Nanobody variants against a Phyllobacterium DUF982 domain-containing protein

The surface covered by this nanobody had two parts: a stretch of strand and loop near the target's N terminus, and its aromatic-rich C-terminal tail. The target was a DUF982 domain-containing protein from Phyllobacterium, possibly just one domain of it. All structures and binding outcomes here were predicted by computation, and none came from an assay.

Target sequence: MITMDFIAVTIEIDETGELCNVSSVAEASEILLRNWPVQRGKELSRARRACLDAIEGKGSVEEARTAFVAAAKEAGILVWNSAWQF

Starting nanobody: EVQLVESGGGLVQPGGSLRLSCAASGRLSGIIAAGWYRQAPGKGRELVAGIRTENGRTGYADSVKGRFTISRDNAKNTLYLQMNSLRPEDTAVYYCAFIRLELKDGRLILRIYWGQGTLVTVSS

Predicted starting complex, target first:
Amino acid sequence: MITMDFIAVTIEIDETGELCNVSSVAEASEILLRNWPVQRGKELSRARRACLDAIEGKGSVEEARTAFVAAAKEAGILVWNSAWQF
Amino acid sequence: EVQLVESGGGLVQPGGSLRLSCAASGRLSGIIAAGWYRQAPGKGRELVAGIRTENGRTGYADSVKGRFTISRDNAKNTLYLQMNSLRPEDTAVYYCAFIRLELKDGRLILRIYWGQGTLVTVSS
Repeated sequence: MITMDFIAVTIEIDETGELCNVSSVAEASEILLRNWPVQRGKELSRARRACLDAIEGKGSVEEARTAFVAAAKEAGILVWNSAWQF
Repeated sequence: EVQLVESGGGLVQPGGSLRLSCAASGRLSGIIAAGWYRQAPGKGRELVAGIRTENGRTGYADSVKGRFTISRDNAKNTLYLQMNSLRPEDTAVYYCAFIRLELKDGRLILRIYWGQGTLVTVSS
């Protein structure tokens, strides 16, 4: 069985400080498409493509996670990317 | 709500030391983790050090391992960052953060609370 899970990335989901742990390509894709805090960004575009590529079997889960982290950093919402398990 | 006040920043020479403090007040039940972040000019905010409430486990960014130590004084509700062997690349505004488990509309959520920051400048 091939899983789309990855080591969680924790982001702020809004201005109240509420956090979200993102631990799969599917979760990352949904947030990038529906609830992203900015409409445009180089890393945002790359992350959307990398997640789609992983879902289609054309790219790796690791590449998708790396791109998602970069997009979260670009958007200013990255809280954790590996060191803390919650 | 949770209020966090940082102190202890300042100007220090390379190789020097500073100790940052973060005094927490307000609704402190439910805190599960605390940490220090820093933001250098023109860069994103990065995690420097963290500590978990349940077991006291600590973690550090690679760039500060062996030089920085995070600790808590539970009686004073104060988080510390001891910074030794400081380098110019450690120059940043340092923020403390606390993560609290909260109930929102019947769901358990995590919320991060930020301090206002204290400036650390490492320069000759």

Numbering runs sequentially along each chain, without an antibody scheme. At the start, CDR3 lay against target T16 to L19, while framework Y37, R45 and L47 met target V79, E12 and the tail tryptophans, respectively. Each variant was compared with the parent, the best design up to that point. Swapped residues always belong to the binder, and the residues they touch to the target.

1. The first variant combined I51A and R57S in CDR2 with I112P in CDR3. I51 and R57 had no steady contact, whereas I112 packed against target E12, G17, L19 and V79 and made a backbone hydrogen bond with G17. Following these swaps, predicted binding was greatly reduced. No reliable pose emerged. Proline lacks an amide hydrogen and restricts the backbone, so it may have broken the pairing with G17.

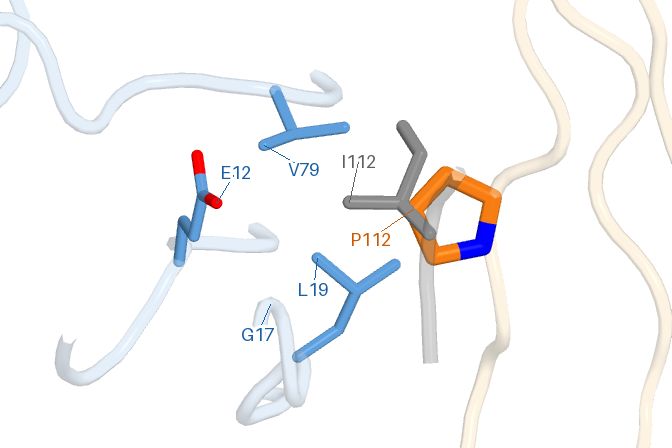
I112P beside target E12, G17, L19 and V79, with the old side chain gray, the new one orange and target residues blue. Each close-up shows one of several predicted models, with close polar atoms joined by dashes; only those that persist from model to model count as bonds in the text.

2. K104Y replaced a CDR3 lysine that formed a salt bridge with target E18, and I112P again replaced the isoleucine paired with G17. Relative to the parent, the modelled interaction was far weaker. The binder could not be placed with confidence. The recurring proline was the likelier cause, although tyrosine also gave up a charge pair.

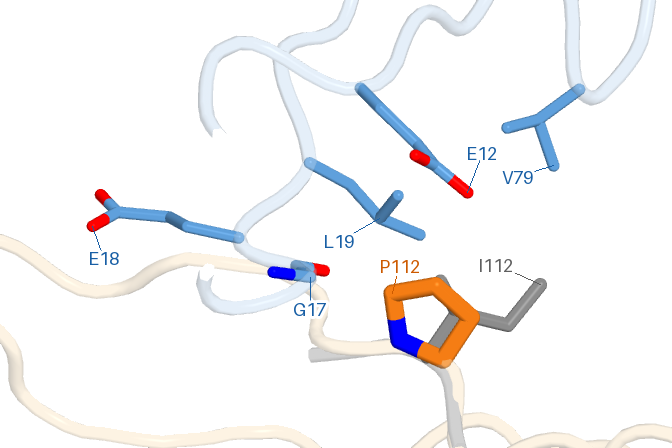
I112P, overlaid on the parent's pose, with target E12, G17, E18, L19 and V79.

3. G59Y added a ring where a CDR2 glycine had grazed target W84, and I112V shortened the side chain lying against E12, G17, L19 and V79. Predicted binding stayed about level, and the starting design remained the parent. Y59 packed on target S82 and W84, while V112 kept the backbone bond but no longer reached V79. Binder R52 gained contact with W84 and R107 a salt bridge with E18, but W114 lost its hydrogen bond to E12. Gains and losses may have cancelled.

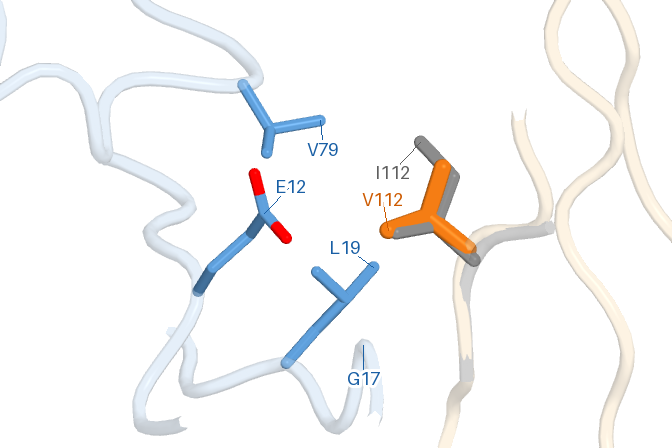
I112V with target E12, G17, L19 and V79.

4. R57E reversed a charge that had no regular partner, and I99S replaced a CDR3 isoleucine resting on target L19 and W80. With these in place, the binder was predicted to fall far short of the parent. It had no dependable pose. I99 had joined the target's strand and tail, a nonpolar site that a small, polar serine probably could not fill.

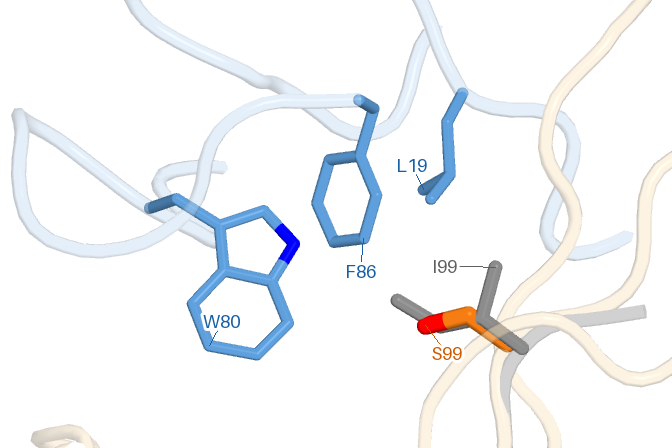
I99S, overlaid on the parent's pose, with target L19, W80 and F86.

5. R52Y and R111F exchanged arginines for aromatics. R52, in CDR2, made no lasting contact, while R111, in CDR3, hydrogen-bonded to the backbone of target T16 and lay against G17. Following the pair, computed binding was sharply reduced. No convincing complex formed. Phenylalanine's side chain cannot make that hydrogen bond, a plausible cause, though R52Y may have contributed.

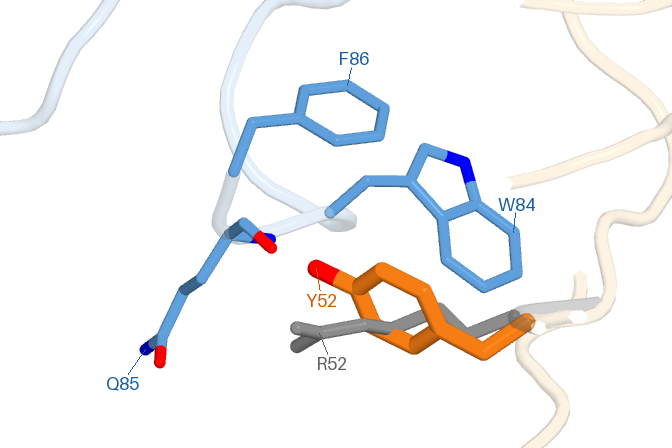
R52Y, overlaid on the parent's pose, with target W84, Q85 and F86.

6. A33F enlarged a CDR1 alanine that only brushed target F86, and R52I replaced the unengaged CDR2 arginine. Relative to the parent, the predicted interaction was stronger, and this variant became the new parent. F33 packed against target W80 and F86, and I52 against F86. Nonpolar side chains probably helped by burying the tail's rings, though the two contributions could not be separated.

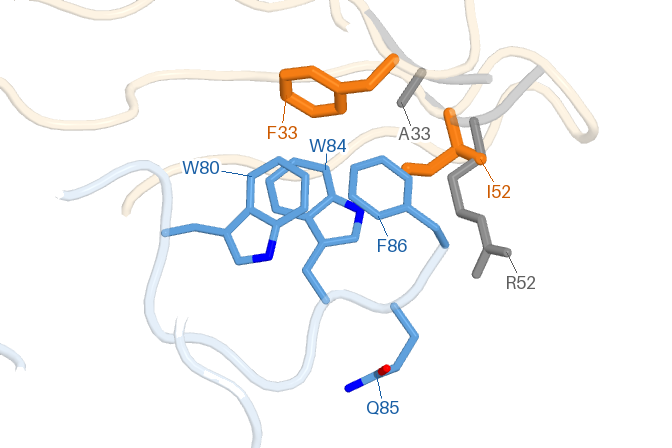
A33F and R52I with target W80, W84, Q85 and F86.

7. I52F enlarged the residue now touching target F86, and R111N shortened the one bonded to the T16 backbone. Predicted binding went down steeply. The model settled on no clear pose. Asparagine may have been too short to reach T16, or a ring too bulky at 52; variant 5 had confounded the same two positions.

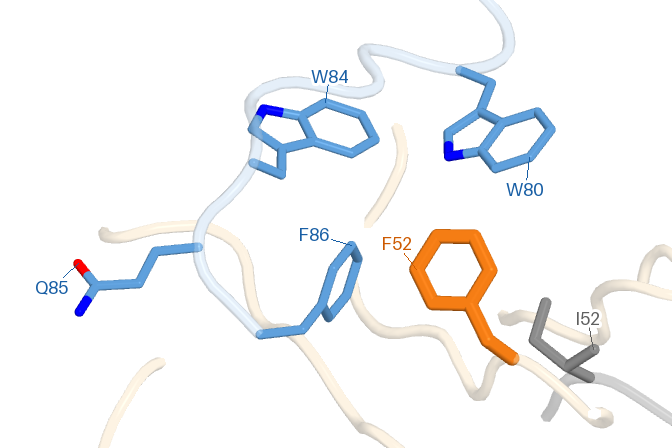
I52F with target W80, W84, Q85 and F86.

8. This variant carried I32M and F33T in CDR1, with R107L in CDR3. I32 had no steady contact, F33 lay on target W80 and F86, and R107 formed a salt bridge with E18 in this parent. With the swaps in place, the binder was expected to underperform the parent. T33 only skimmed W80, and neither M32 nor L107 engaged the target. Lost ring packing and the lost charge pair could each have mattered.

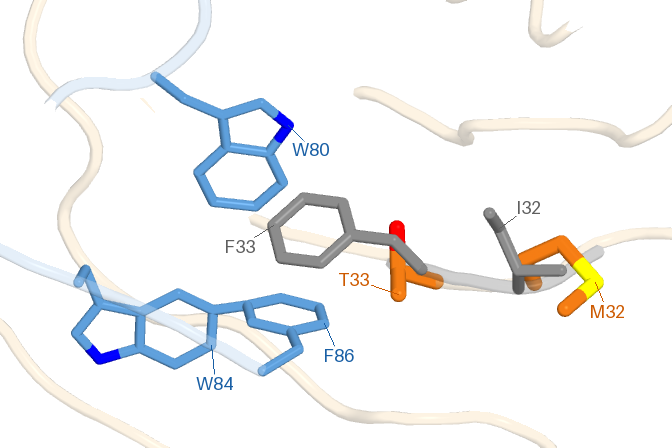
F33T and I32M with target W80, W84 and F86.

9. F33E and I99R put charges where F33 had packed on target W80 and F86, and I99 on L19 and W80. Following these swaps, modelled binding was heavily reduced. No trustworthy pose remained. Burying charged groups among nonpolar side chains costs them their hydration, which probably made this patch a poor home for them.

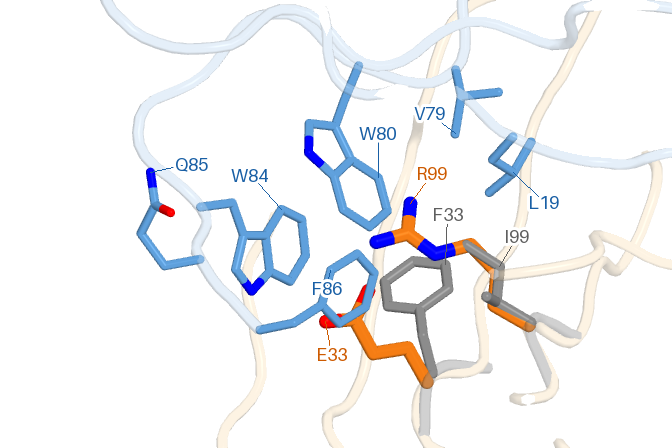
F33E and I99R, overlaid on the parent's pose, with target L19, V79, W80, W84, Q85 and F86.

10. R57W and G59M in CDR2 came with L108P in CDR3. G59 had lightly touched target W84, and the other two had no consistent contact. Relative to the parent, the computed interaction was stronger, so all three swaps were carried forward. M59 packed on target W80, while W57 and P108 made no steady contact. Target F86 gained contact with binder I99 and lost it with I52. Covering W80 was the most visible explanation, but proline might also have stiffened CDR3.

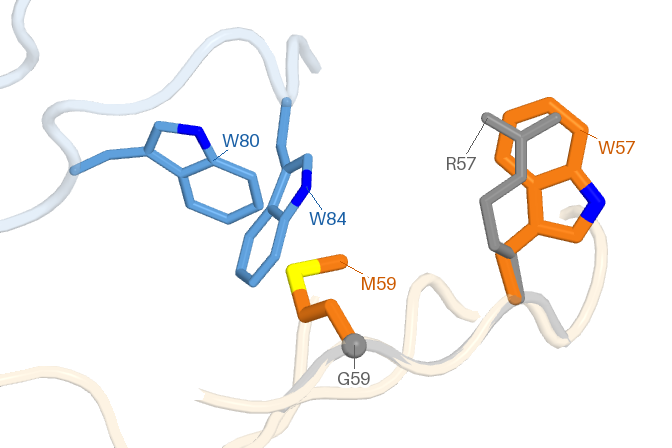
G59M and R57W with target W80 and W84.

11. I109V trimmed a CDR3 residue lying on target E18, and I112F enlarged the one against E12, G17, L19 and V79. Predicted binding dropped a long way. The binder's placement became uncertain. A rigid ring may not have fitted the space at 112 without disturbing the backbone pairing, though I109V was not tested alone.

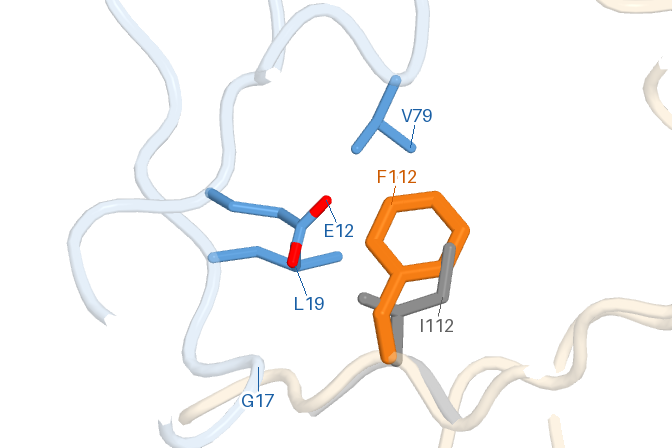
I112F, overlaid on the parent's pose, with target E12, G17, L19 and V79.

12. M59V, I99V and I112M changed three nonpolar contacts: M59 on target W80, I99 on L19 and F86, and I112 on E12, G17, L19 and V79. With these in place, the binder was predicted to trail the parent by a wide margin. No firm pose was found. All three stayed hydrophobic, suggesting that reach and shape mattered as well.

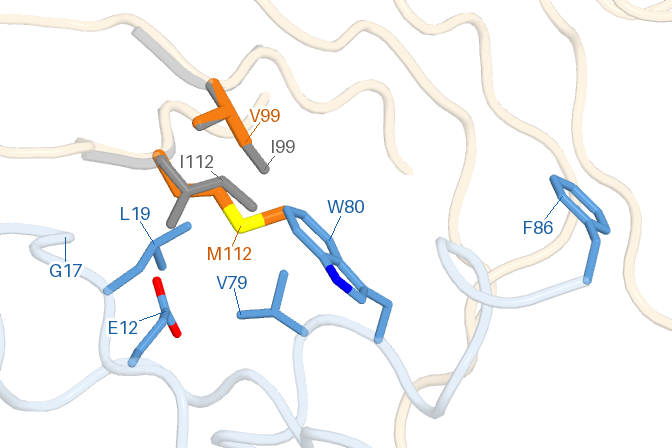
I112M and I99V with target E12, G17, L19, V79, W80 and F86.

13. R111Q and I112V altered neighbours: R111 hydrogen-bonded to the target T16 backbone and packed on T16 and G17, and I112 paired with G17 amid E12, L19 and V79. Following the swaps, expected binding was much reduced. The binder moved to a different pose, with Q111 grazing target M1 and V112 grazing I2 and I55. Valine had been tolerated in variant 3, on an earlier parent, so suspicion fell mainly on losing the arginine.

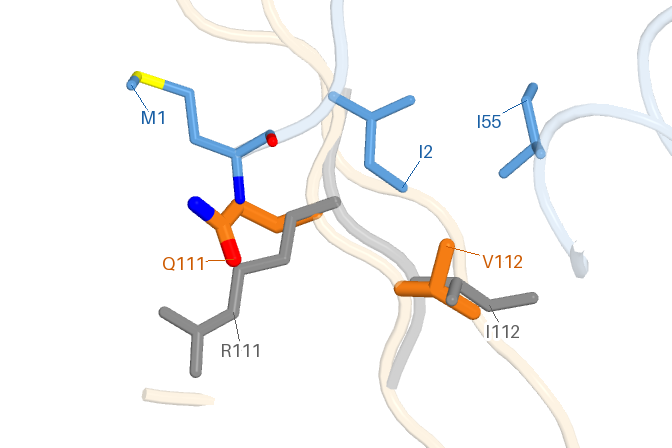
I112V and R111Q, with the parent overlaid on the variant's pose, beside target M1, I2 and I55.

14. M59F replaced the methionine on target W80, and L110M replaced a CDR3 leucine that made a backbone hydrogen bond with L19 and packed on L19 and F86. Relative to the parent, the modelled interaction was stronger, and this became the parent. Both new residues kept their predecessors' partners, while binder R111 stopped packing on T16 and W114 lost its hydrogen bond to E12. These contacts did not explain the gain; a closer fit of ring against ring, or of flexible methionine, was possible.

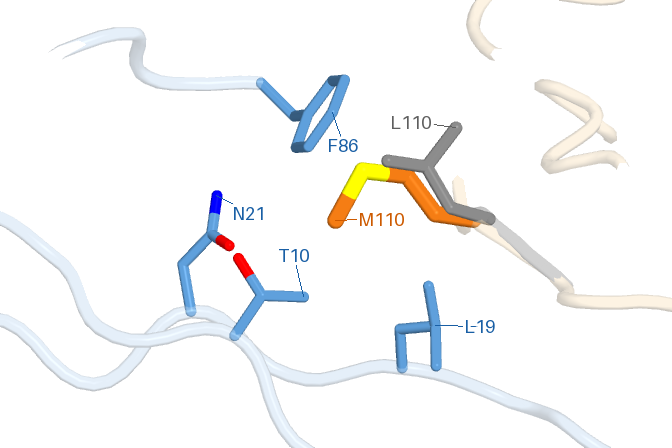
L110M with target T10, L19, N21 and F86.

15. I32L, F33Y and R107K were all conservative swaps. In this parent I32 touched target F86, F33 lay on W80 and F86, and R107 paired with E18. Computed binding went down markedly. Y33 kept the ring contacts, but L32 and K107 lost their partners, and binder L47 came off W80. Isoleucine's shape and arginine's reach may have been needed, or the added hydroxyl may have been awkward to bury.

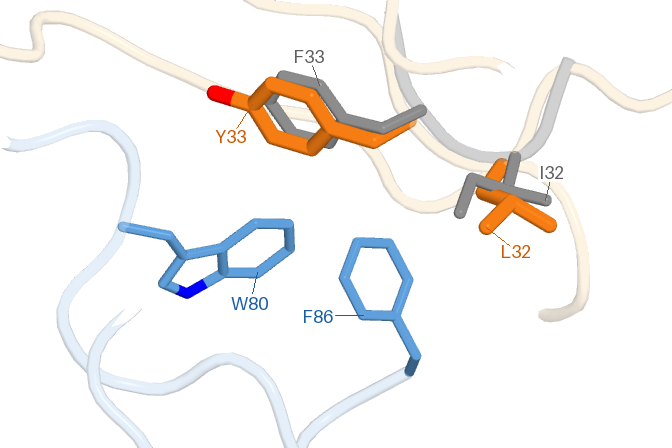
F33Y and I32L with target W80 and F86.

16. N55M in CDR2 accompanied I99M and M110Y. N55 had rested on target W84, I99 and M110 both packed on L19 and F86, and M110 made the backbone bond with L19. With these swaps in place, the binder was predicted to underperform the parent. M55 left W84, while M99 and Y110 kept their contacts and binder R111 regained packing on T16. The W84 loss was one possible cause, and a poorer fit around L19 another.

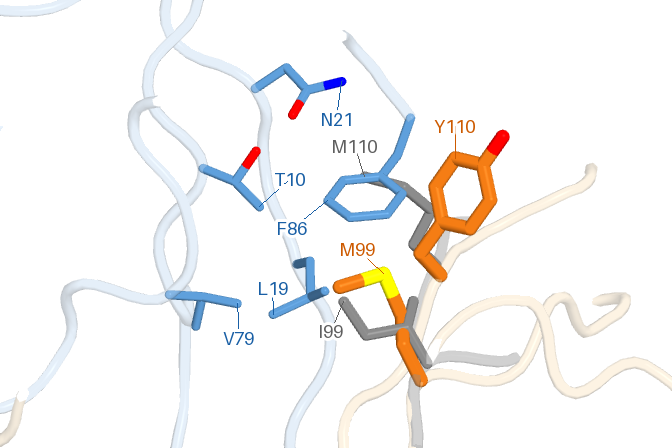
M110Y and I99M with target T10, L19, N21, V79 and F86.

17. W57N replaced a tryptophan that by now packed on target W84, and I112F replaced the isoleucine against E12, G17, L19 and V79. Following this pair, predicted binding was greatly reduced. No pose could be relied on. The result echoed variant 11, consistent with crowding at 112, although removing the ring from W84 may have added to it.

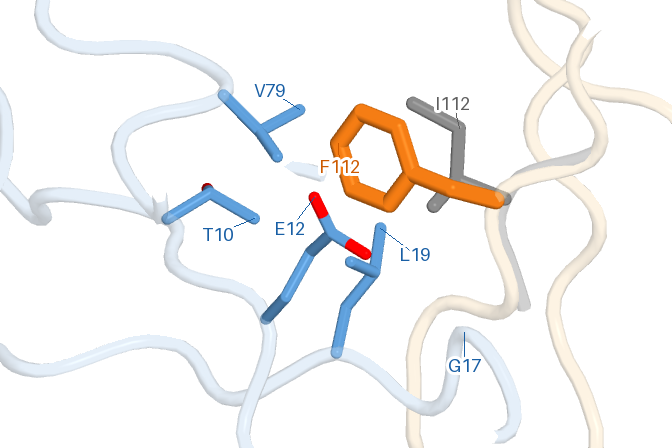
I112F, overlaid on the parent's pose, with target T10, E12, G17, L19 and V79.

18. W57E put an acid in place of the ring on target W84, and I99V shortened the residue spanning L19 and F86. Relative to the parent, the computed interaction was far weaker. E57 hardly met W84, and V99 kept L19 but lost F86. New packing by binder F33 on W84 and R111 on T16 apparently could not make up for the lost cover on the tail.

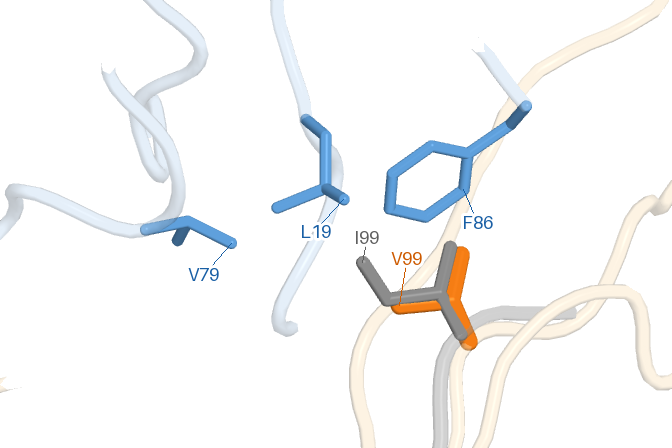
I99V with target L19, V79 and F86.

19. I109H and R111H introduced histidines into CDR3. I109 had lain on target E18, while R111 hydrogen-bonded to T16, including its backbone, and packed on G17. Predicted binding went down sharply. H109 still touched E18, H111 kept the backbone bond and G17 contact but lost the other bond to T16, and binder W114 regained its bond to E12. Such modest changes hardly explained the drop. Histidine is mostly uncharged, so losing arginine's charge near an acidic loop may have counted.

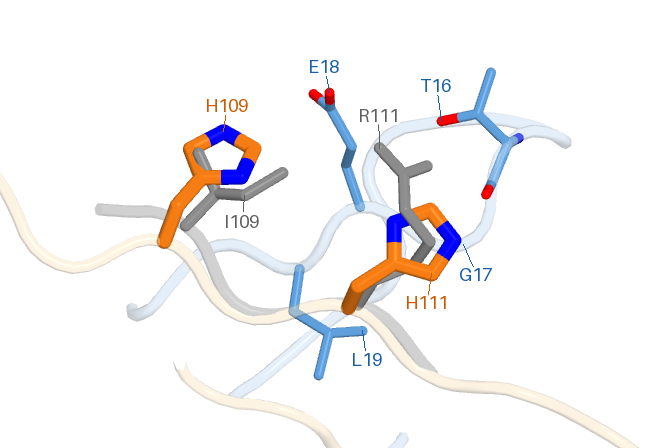
R111H and I109H with target T16, G17, E18 and L19.

The best design overall was variant 14, which differed from the start by A33F, R52I, R57W, G59F, L108P and L110M. Its predicted binding was far better than the starting design's, and its interface was modelled with confidence.

Final nanobody: EVQLVESGGGLVQPGGSLRLSCAASGRLSGIIFAGWYRQAPGKGRELVAGIITENGWTFYADSVKGRFTISRDNAKNTLYLQMNSLRPEDTAVYYCAFIRLELKDGRPIMRIYWGQGTLVTVSS

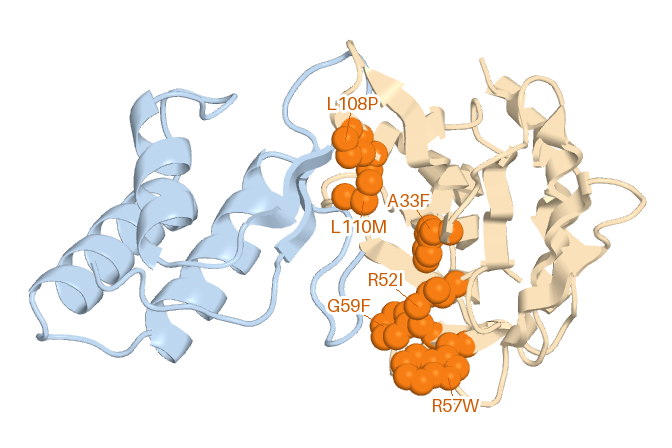
The whole final complex, with the target pale blue, the binder pale orange and side chains that differ from the start as orange spheres.

On the target's strand and loop, the predictions favored CDR3 backbone pairing, from binder M110 to L19 and from I112 to G17. They favored isoleucine at 112, with valine tolerated once, and the long, charged R111 reaching T16. Target E18 was met by binder K104 and R107, with I109 alongside. In the framework, R45 paired with target E12 and the G76 backbone, and Y37 bonded to the V79 backbone, though neither was varied.

On the tail, the predictions favored nonpolar and aromatic cover, and every improved variant included a swap facing it. Binder F33, L47 and F59 covered target W80, while I52 and W57, with E54 and N55, surrounded W84. Binder I32, F33, I99 and M110 met target F86, the last two linking it to L19.

The predictions argued against proline or a ring at binder position 112, charged or small polar residues at 33 and 99, and replacing R111, R107 or W57. Even conservative swaps of I99 appeared only in variants that fared worse. Because swaps always came in groups, these preferences remained inferences, best supported where a pattern recurred.